The binder covers a surface of the target made of neighboring strands and a loop rich in small residues, where hydrophobic side chains lie among serines and threonines. The target is a DUF306 domain-containing protein from Fibrisoma, possibly just one domain of it, and the binder is a nanobody. All structures and binding effects described here are computed, not measured.

Target sequence: MFALMSFTGCDREELLNPTNPTQLTGTWRLIAPTSPYAITLQLAVNVSASTIPGVMPFDVTGQSAVNNYFALLTTSANGDVSIGGIGATKKAGPAEAMQFEQTYFSNLSAITRYELTNQNRLRLYYGENGTKVLIYERDK

Starting nanobody: QVQLVESGGGLVQAGGSLRLSCAASGFTSEILIMAWYRQAPGKEREWVAAIIPALNDTKYADSVKGRFTISRDNAKNTVYLQMNSLKPEDTAVYYCYVFAVENYWGQGTQVTVSA

Modelled complex:
């Protein structure tokens, strides 16, 4: 099937093979869903993990609505992604911020695929059939 | 304490089969990668197969694809390597590898394939 796909206007974006996973390295700012909070995702290649072709683990750190958070994230060359359990600091905040944060962590923990376009836009897909997305822009 | 306990190695004739097991216990963090590596005498350790449990994704080195199958017990953190159509060049010490926050290695189990 892959060799038989026709080239249409949409095919160019699919054929932008999404990823050298090392290009995920850096700090990303959440832009969708819209957030009243400055939410960040920082990815650094985990250099202590043993090398497996087509697999790249990352250390995750970031700021959510109230708390700093950390996790481990594993990518596969085919665009698959998995994130391990998210740890966070235990700061208390306004109820609305805490609820937004819990929803963010829930959505982030459920990601299954990623896409990087133009090196500056990261999409992490979640939800049933991968229909929901967290969208980040590279922070400068 | 984290423990990786390997079993199933041994001596087998070319064309034969072996099944390696690695029981992983004592982990308090999520296991992100389980894999098998091997090291033949005088050579660097090389990757053989991996499974990414959360994705149920398996990967194989070209030299073993179609002959070896990595799998895991759904209920436990035990990973298996079914090795079929074994060749003398598969002779090596096979190591279980787990990535979960840190790297963890088993002690190795010897596989010897005689002509």
């Amino acid at each position: 099937m892959f060799a038989l796909m026709s080239f249409t206007g949409c095919d160019r974006e699919e054929l932008l093979n999404p990823t050298n996973p090392t290009q995920l390295t850096g700090t990303w700012r959440l832009i969708a869903p819209t957030s009243p909070y400055a939410i960040t995702l920082q990815l650094a290649v985990n250099v202590s993990a043993s090398t497996i072709p087509g697999v790249m683990p990352f250390d995750v750190t970031g700021q959510s609505a109230v708390n700093n958070y950390f996790a481990l994230l594993t990518t596969s060359a085919n665009g698959d992604v998995s994130i391990g359990g998210i740890g966070a600091t235990k700061k208390a905040g306004p109820a609305e911020a805490m609820q937004f944060e819990q929803t963010y962590f829930s959505n982030l923990s459920a990601i299954t695929r990623y896409e990087l376009t133009n090196q500056n836009r990261l999409r992490l897909y979640y939800g049933e059939n991968g229909t929901k997305v967290l969208i980040y822009e590279r922070d400068k | 304490q984290v423990q990786l306990v390997e079993s199933g190695g041994g001596l087998v004739q070319a064309g034969g089969s072996l099944r390696l097991s690695c029981a992983a216990s004592g982990f308090t963090s999520e296991i992100l990668i389980m894999a098998w590596y091997r090291q033949a005498p005088g050579k660097e350790r090389e990757w053989v197969a991996a499974i990414i449990p959360a994705l149920n994704d398996t990967k194989y080195a070209d030299s073993v694809k179609g002959r070896f199958t990595i799998s895991r017990d759904n209920a436990k953190n035990t990973v298996y390597l079914q090795m079929n159509s074994l060749k003398p060049e598969d002779t090596a010490v096979y190591y279980c590898y787990v990535f979960a926050v840190e790297n963890y290695w088993g002690q190795g189990t010897q596989v010897t394939v005689s002509a």

Residues are numbered sequentially along each chain, not by an antibody scheme. Every change is made in the binder, and each mutant is built on and compared with the running best, initially the starting nanobody.

## Mutant 1

Q: Leu32 in CDR1 rests on the target's Leu72, and Ile52 in CDR2 on its Val55 and Thr74. What follows from changing leucine 32 to asparagine and isoleucine 52 to leucine?

A: Predicted binding is stronger, and both changes carry forward. Asn32 still lies against target Leu72, while Leu52 keeps only target Val55. Binder Val101 also leaves Leu72. No added contact explains the gain, and neither change can be credited alone.

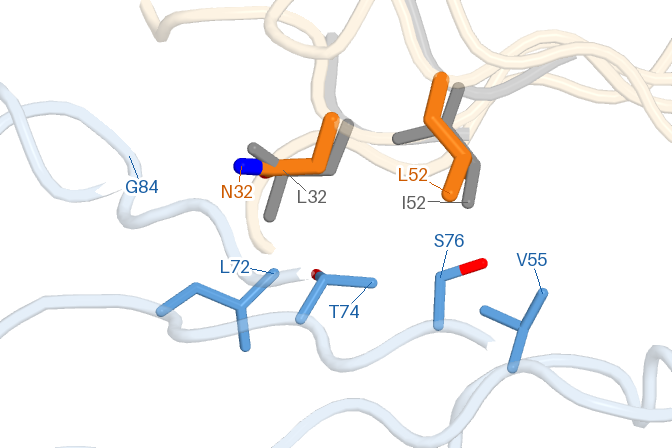
Leucine 32 to asparagine and isoleucine 52 to leucine near target Val55, Leu72 and Thr74, with old side chains gray, new ones orange and target residues blue. Here and below, any dashes link polar atoms that lie close in one sampled model; only those that persist from model to model count as bonds in the text.

## Mutant 2

Q: In CDR3, Phe99 lies against the target's Asn46, Ala49, Pro57 and Leu72, and Asn103 hydrogen-bonds to its Ser48 backbone. How do phenylalanine 99 to tyrosine and asparagine 103 to tyrosine fare?

A: The mutant scores far below the running best and is dropped. Its position on the target cannot be modelled reliably. A hydroxyl may suit the largely hydrophobic patch at 99 poorly, or a ring may crowd position 103.

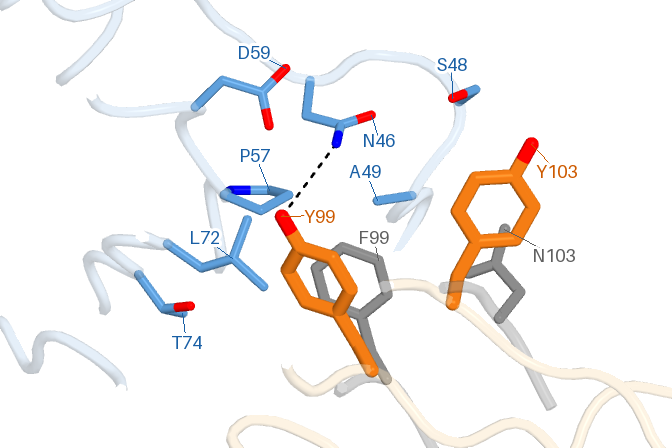
Phenylalanine 99 to tyrosine and asparagine 103 to tyrosine, with target Ser48, Ala49, Pro57 and Leu72.

## Mutant 3

Q: Leu52 touches target Val55. Asp57, also in CDR2, hydrogen-bonds to target Ser76 and sits near the like charge of target Asp80. What about leucine 52 to phenylalanine with aspartate 57 to serine?

A: The pair is computed to be strongly unfavorable and is not kept. Phe52 still meets Val55, but Ser57 loses the Ser76 bond and only grazes Asp80. Binder Lys59 loses its own bond to Ser76. Those losses, or the larger ring, may outweigh any relief from charge repulsion.

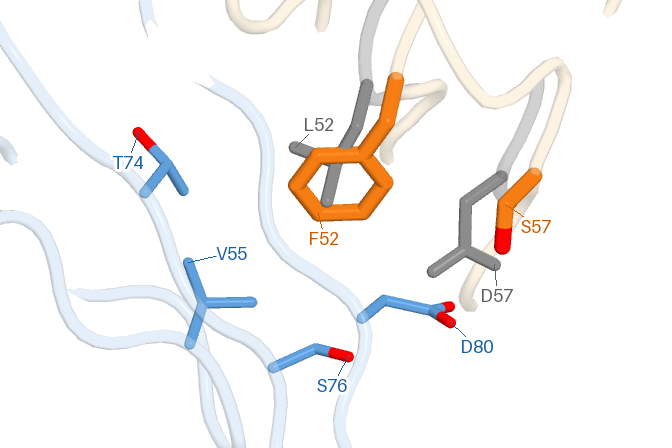
Leucine 52 to phenylalanine and aspartate 57 to serine, with target Val55, Ser76 and Asp80.

## Mutant 4

Q: Asn32 contacts the target's Leu72, and Ala50 in CDR2 contacts the target's Ile52. What happens with asparagine 32 to tryptophan and alanine 50 to tyrosine?

A: Predicted binding is much weaker, so the running best stands. No dependable binding arrangement emerges. Both changes put large rings where small side chains already reach the target, which makes crowding a plausible cause.

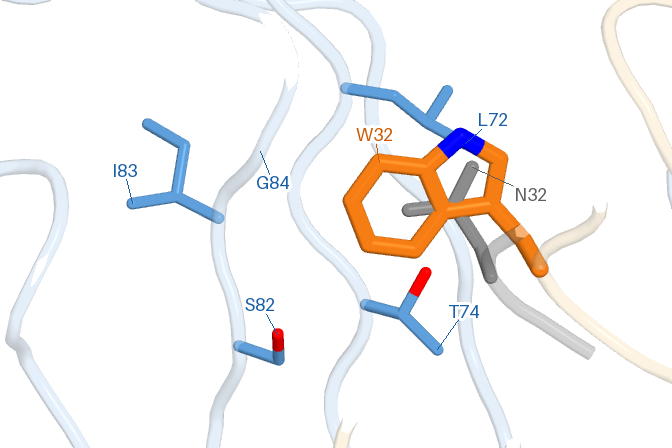
Asparagine 32 to tryptophan, with target Leu72, Thr74 and Ser82.

## Mutant 5

Q: Leu52 and Lys59 of CDR2 both lean on target Val55, and Lys59 hydrogen-bonds to target Ser76. What is the effect of leucine 52 to arginine and lysine 59 to phenylalanine?

A: These changes are predicted to be very harmful and are discarded. The placement of the nanobody becomes uncertain. Arginine would bring a charge against a hydrophobic valine, and phenylalanine cannot supply lysine's hydrogen bond, so either could be responsible.

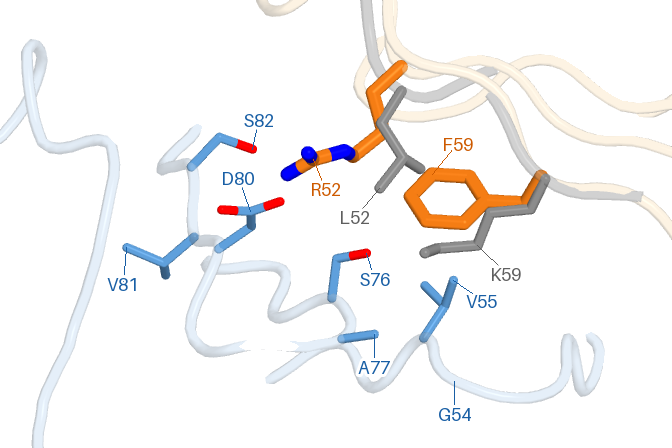
Leucine 52 to arginine and lysine 59 to phenylalanine, overlaid on the earlier design's pose, with target Val55, Ser76 and Asp80.

## Mutant 6

Q: Asp57 bonds to target Ser76 beside target Asp80, while Ala100 in CDR3 has no consistent partner. How do aspartate 57 to glutamate and alanine 100 to threonine compare?

A: This mutant scores above the running best and replaces it. Glu57 keeps the Ser76 bond and now packs against Asp80 despite their shared charge. Thr100 brushes target Leu72, and binder Ile33 shifts from the target's Thr74 to its Ile52. Glutamate's extra reach may help, though its share cannot be separated from threonine's.

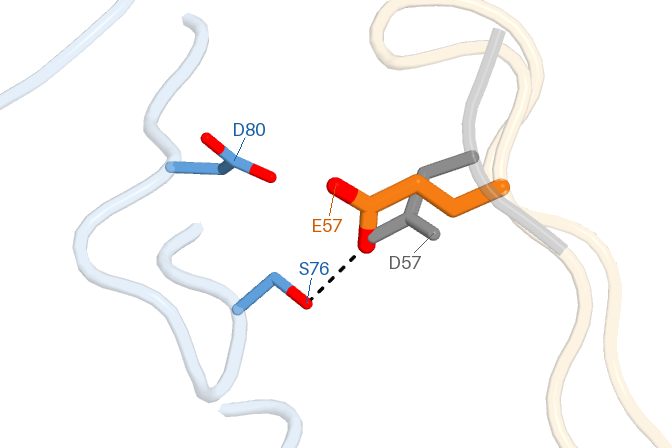
Aspartate 57 to glutamate, with target Ser76 and Asp80.

## Mutant 7

Q: Asn32 sits against target Leu72, which Thr100 touches lightly. What comes of asparagine 32 to leucine and threonine 100 to serine?

A: Weaker binding is predicted, and both changes are left behind. Leu32 and Ser100 meet Leu72 much as their predecessors do, so the contacts leave the decline unexplained.

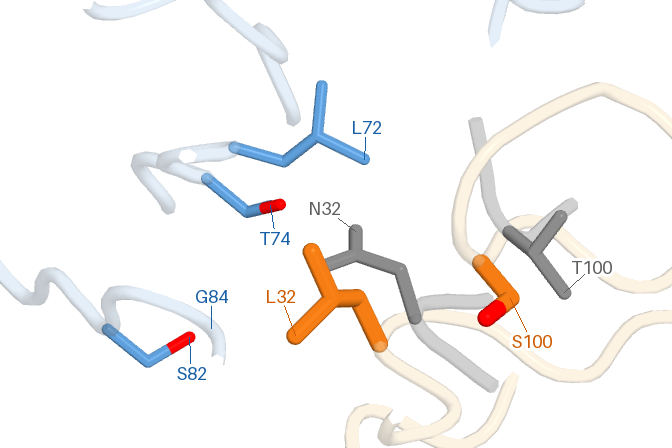
Asparagine 32 to leucine and threonine 100 to serine, with target Leu72 and Thr74.

## Mutant 8

Q: Glu30 in CDR1 hydrogen-bonds to the backbone of target Gly85. Glu57 bonds to target Ser76 and lies against target Asp80. What do glutamate 30 to aspartate and glutamate 57 to glutamine do?

A: Together they are predicted to be harmless but no real help, so the running best stays. The shorter Asp30 hardly reaches Gly85, whereas neutral Gln57 bonds to both Ser76 and Asp80. A loss and a gain may cancel, or neither may matter much.

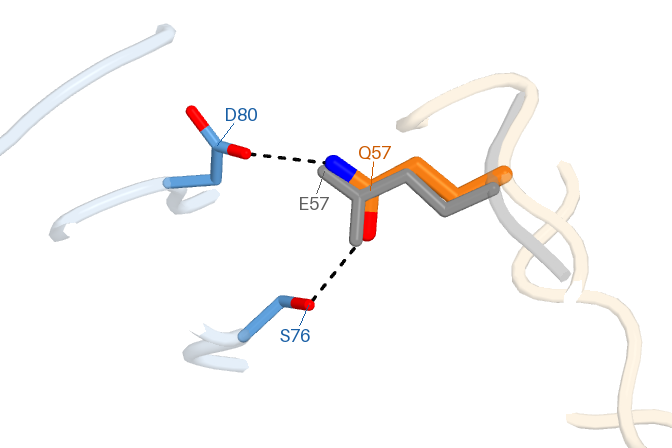
Glutamate 57 to glutamine, with target Ser76 and Asp80.

## Mutant 9

Q: Leu52 meets target Val55, and Phe99 covers the target's Ala49, Pro57 and Leu72. How does the design respond to leucine 52 to tryptophan and phenylalanine 99 to leucine?

A: It scores far below the running best and is set aside. The nanobody has no trustworthy docked position from which to read contacts. Tryptophan may be too bulky beside Val55, although this mutant alone cannot clear Leu99.

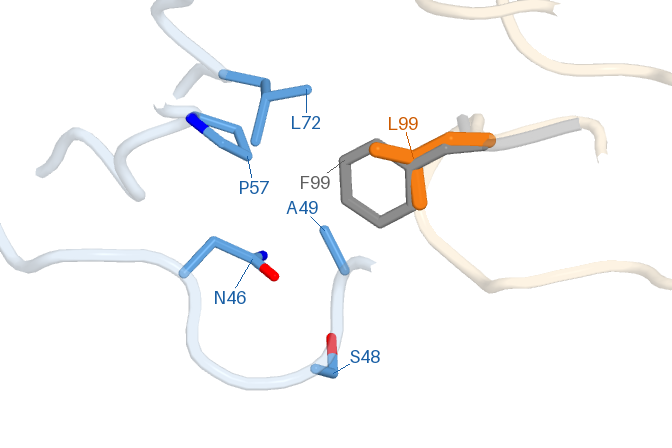
Phenylalanine 99 to leucine, overlaid on the earlier design's pose, with target Ala49, Pro57 and Leu72.

## Mutant 10

Q: Tyr97 in CDR3 lies on target Ser50 and hydrogen-bonds to its backbone, while Phe99 covers target Ala49, Pro57 and Leu72. What about tyrosine 97 to serine and phenylalanine 99 to methionine?

A: The combination is computed to be unfavorable and goes no further. Met99 keeps all three partners, but Ser97 makes no lasting contact. Among other shifts, framework Tyr37 loses its hydrogen bond to Ser50. A looser hold on that target loop is the likelier cause.

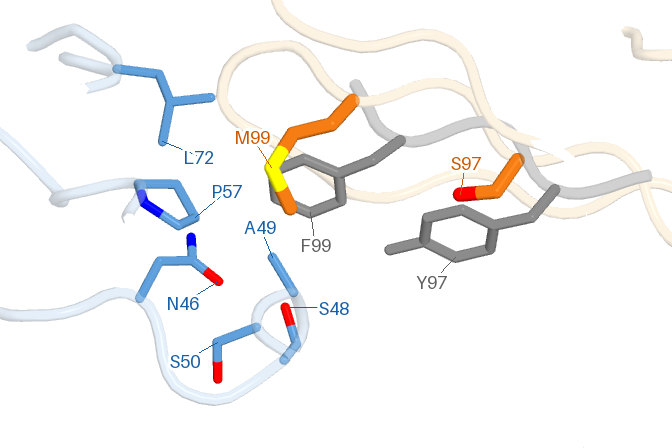
Tyrosine 97 to serine and phenylalanine 99 to methionine, with target Ala49, Ser50, Pro57 and Leu72.

## Mutant 11

Q: Phe99 spans the target's Ala49, Pro57 and Leu72, and Thr100 skims Leu72. What results from phenylalanine 99 to proline and threonine 100 to isoleucine?

A: Predicted binding is far weaker, and the running best is retained. Pro99 only grazes Ala49 and Leu72, and Ile100 adds little. Binder Asn32 leaves Leu72 for a bond to target Ser82. Proline probably underfills the patch and may also distort the CDR3 backbone.

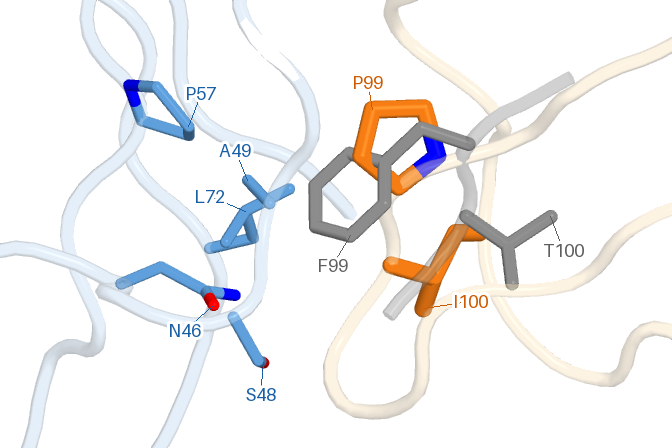
Phenylalanine 99 to proline and threonine 100 to isoleucine, with target Ala49, Pro57 and Leu72.

## Mutant 12

Q: Tyr97 packs against target Ser50 and bonds to its backbone, and Asn103 bonds to the backbone of target Ser48. How do tyrosine 97 to leucine and asparagine 103 to glutamine perform?

A: The pair is predicted to be very harmful and is not adopted. Gln103 keeps the Ser48 bond and adds packing, but Leu97 falls out of contact. In the framework, Tyr37 loses its bonds to target Ser50 and Thr51, and Trp105 leaves Ser50. Both replacements of Tyr97 disturb this cluster, suggesting that the tyrosine helps organize it.

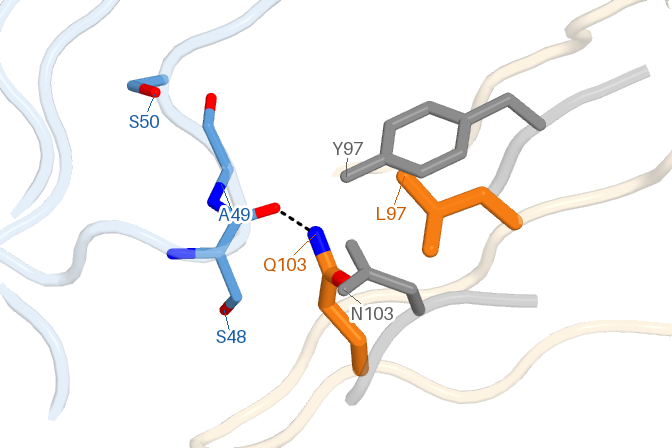
Tyrosine 97 to leucine and asparagine 103 to glutamine, with target Ser48, Ala49 and Ser50.

## Mutant 13

Q: Glu30 bonds to the target's Gly85 backbone, and Phe99 rests on its Ala49, Pro57 and Leu72. What follows from glutamate 30 to threonine and phenylalanine 99 to tyrosine?

A: The mutant scores well below the running best, which stays in place. Thr30 scarcely touches Gly85. Tyr99 gains hydrogen bonds to target Asn46 and Ser48 but leaves Pro57, and binder Lys59 loses its bond to target Ser76. Both mutants with Tyr99 fare badly, so the new bonds may come at the expense of hydrophobic fit.

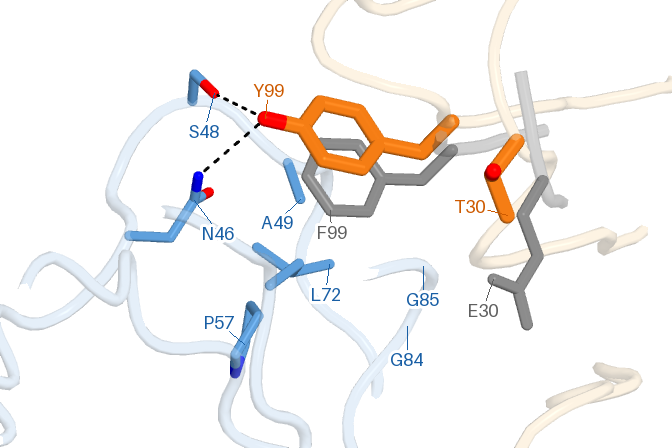
Glutamate 30 to threonine and phenylalanine 99 to tyrosine, with target Asn46, Ser48, Pro57 and Gly85.

## Mutant 14

Q: Asn32 touches target Leu72, and Asn103 bonds to the target's Ser48 backbone. What happens with asparagine 32 to proline and asparagine 103 to isoleucine?

A: The changes are computed to be highly unfavorable, and neither is kept. Ile103 touches Ser48 but cannot hydrogen-bond through its side chain. Pro32 stays on Leu72, yet its neighbors Glu30 and Ile33 lose their holds on the target's Gly85 and Ile52. The missing Ser48 bond and a reshaped CDR1 may both contribute.

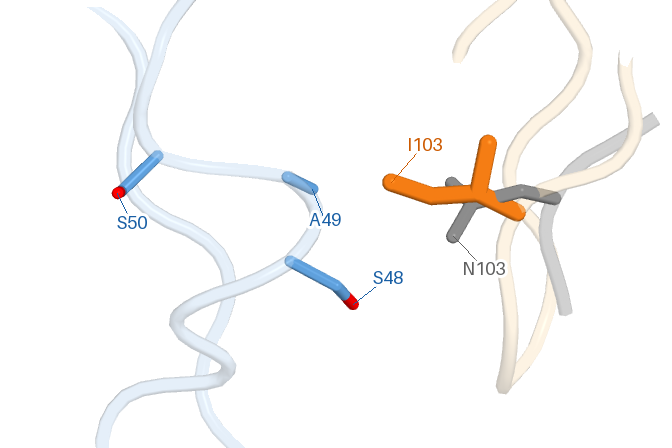
Asparagine 103 to isoleucine, with target Ser48, Ala49 and Ser50.

## Mutant 15

Q: Ile33 in CDR1 packs against the target's Ile52, and Phe99 against its Ala49, Pro57 and Leu72. What is the effect of isoleucine 33 to valine and phenylalanine 99 to leucine?

A: The pair is predicted to be helpful, and this mutant becomes the running best. Leu99 keeps all three partners, while Val33 lightly touches target Ile52, Val55 and Thr74. Binder Asn32 gains a hydrogen bond to the Leu72 backbone, and Glu30 loses its bond to target Gly85. Smaller side chains may let the nanobody settle more snugly. Since Leu99 is tolerated here, Trp52 is the likelier problem in mutant 9.

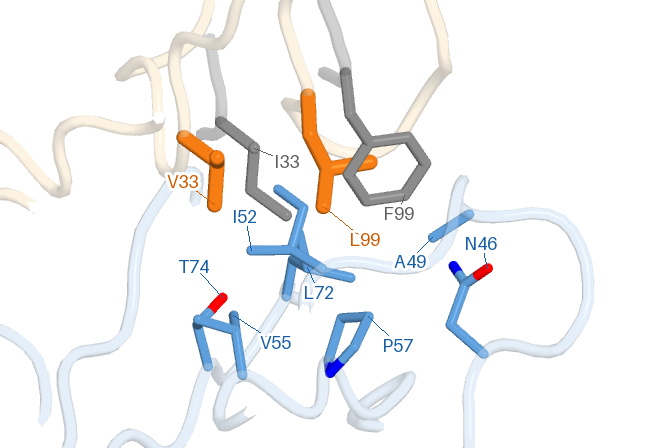
Isoleucine 33 to valine and phenylalanine 99 to leucine, with target Ala49, Ile52, Val55, Pro57 and Leu72.

## Mutant 16

Q: Asn32 now lies on target Leu72 and hydrogen-bonds to its backbone and to target Thr74, while Leu52 contacts target Val55. What about asparagine 32 to leucine and leucine 52 to isoleucine?

A: Predicted binding is much weaker, so these starting residues are not restored. Ile52 still meets target Val55 and Leu32 still meets Leu72, but both of asparagine's bonds vanish, and binder Leu99 leaves Leu72. Together with mutants 1 and 7, this suggests that asparagine suits position 32 better than leucine, though it is never changed alone.

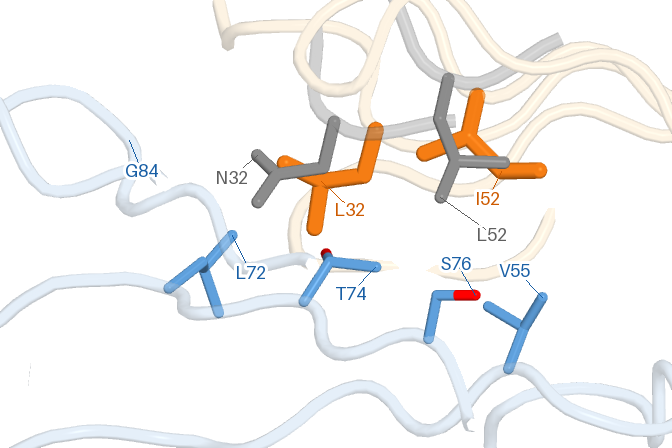
Asparagine 32 to leucine and leucine 52 to isoleucine, with target Val55, Leu72 and Thr74.

## Mutant 17

Q: Leu99 covers the target's Ala49, Pro57 and Leu72, and Thr100 brushes Leu72. How do leucine 99 to isoleucine and threonine 100 to isoleucine fare?

A: The mutant scores far below the running best and is dropped. Ile99 keeps only Leu72, and Ile100 remains marginal. Binder Asn103 picks up Ala49. Isoleucine branches closer to the backbone than leucine, which probably stops it spanning the patch at 99.

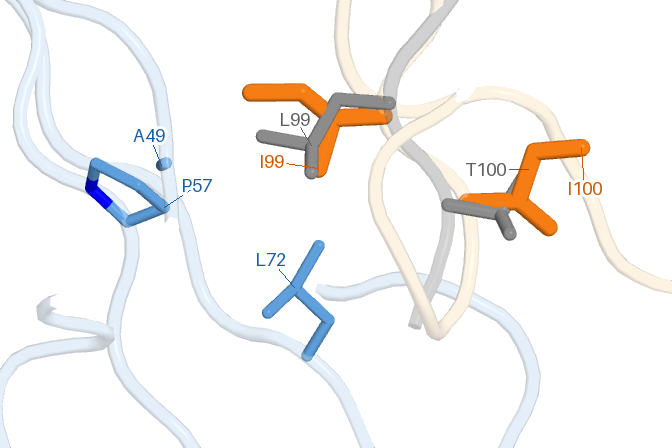
Leucine 99 to isoleucine and threonine 100 to isoleucine, with target Ala49, Pro57 and Leu72.

## The best design and what the target favors

Mutant 15 is the overall best, with a confidently modelled interface and predicted binding far stronger than at the start. It carries Asn32, Val33, Leu52, Glu57, Leu99 and Thr100.

Final nanobody: QVQLVESGGGLVQAGGSLRLSCAASGFTSEINVMAWYRQAPGKEREWVAAILPALNETKYADSVKGRFTISRDNAKNTVYLQMNSLKPEDTAVYYCYVLTVENYWGQGTQVTVSA

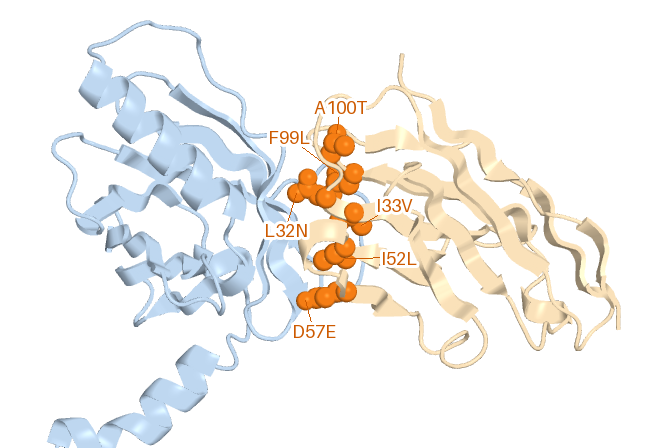
The whole final complex, with the target pale blue, the binder pale orange and side chains that differ from the start as orange spheres.

The predictions favor medium-sized hydrophobic side chains on the target's greasy patches: leucine at binder position 99 across Ala49, Pro57 and Leu72, and leucine at 52 against Val55. Binder Trp47 and Ala50 cover the target's Ile52, and binder Leu55 lies along its Asp80 to Ser82 strand, although positions 47 and 55 are never varied.

Around these patches, the predictions favor hydrogen-bonding side chains. Binder Tyr97, Tyr37 and Asn103 hold the target's loop backbone at Ser50, Thr51 and Ser48, respectively. Binder Asn32 bonds to target Leu72 and Thr74, and binder Glu57 and Lys59 share target Ser76. Glutamine also appears acceptable at 57, and the bond from binder Glu30 appears dispensable.

Because the changes come in pairs, the cautions are inferences. The predictions argue against large rings at binder positions 32, 50, 52 and 103, arginine at 52, proline at 32, and tyrosine, proline or isoleucine at 99. They also argue against giving up Tyr97 or the hydrogen bonds to the target's Ser48 and Ser76.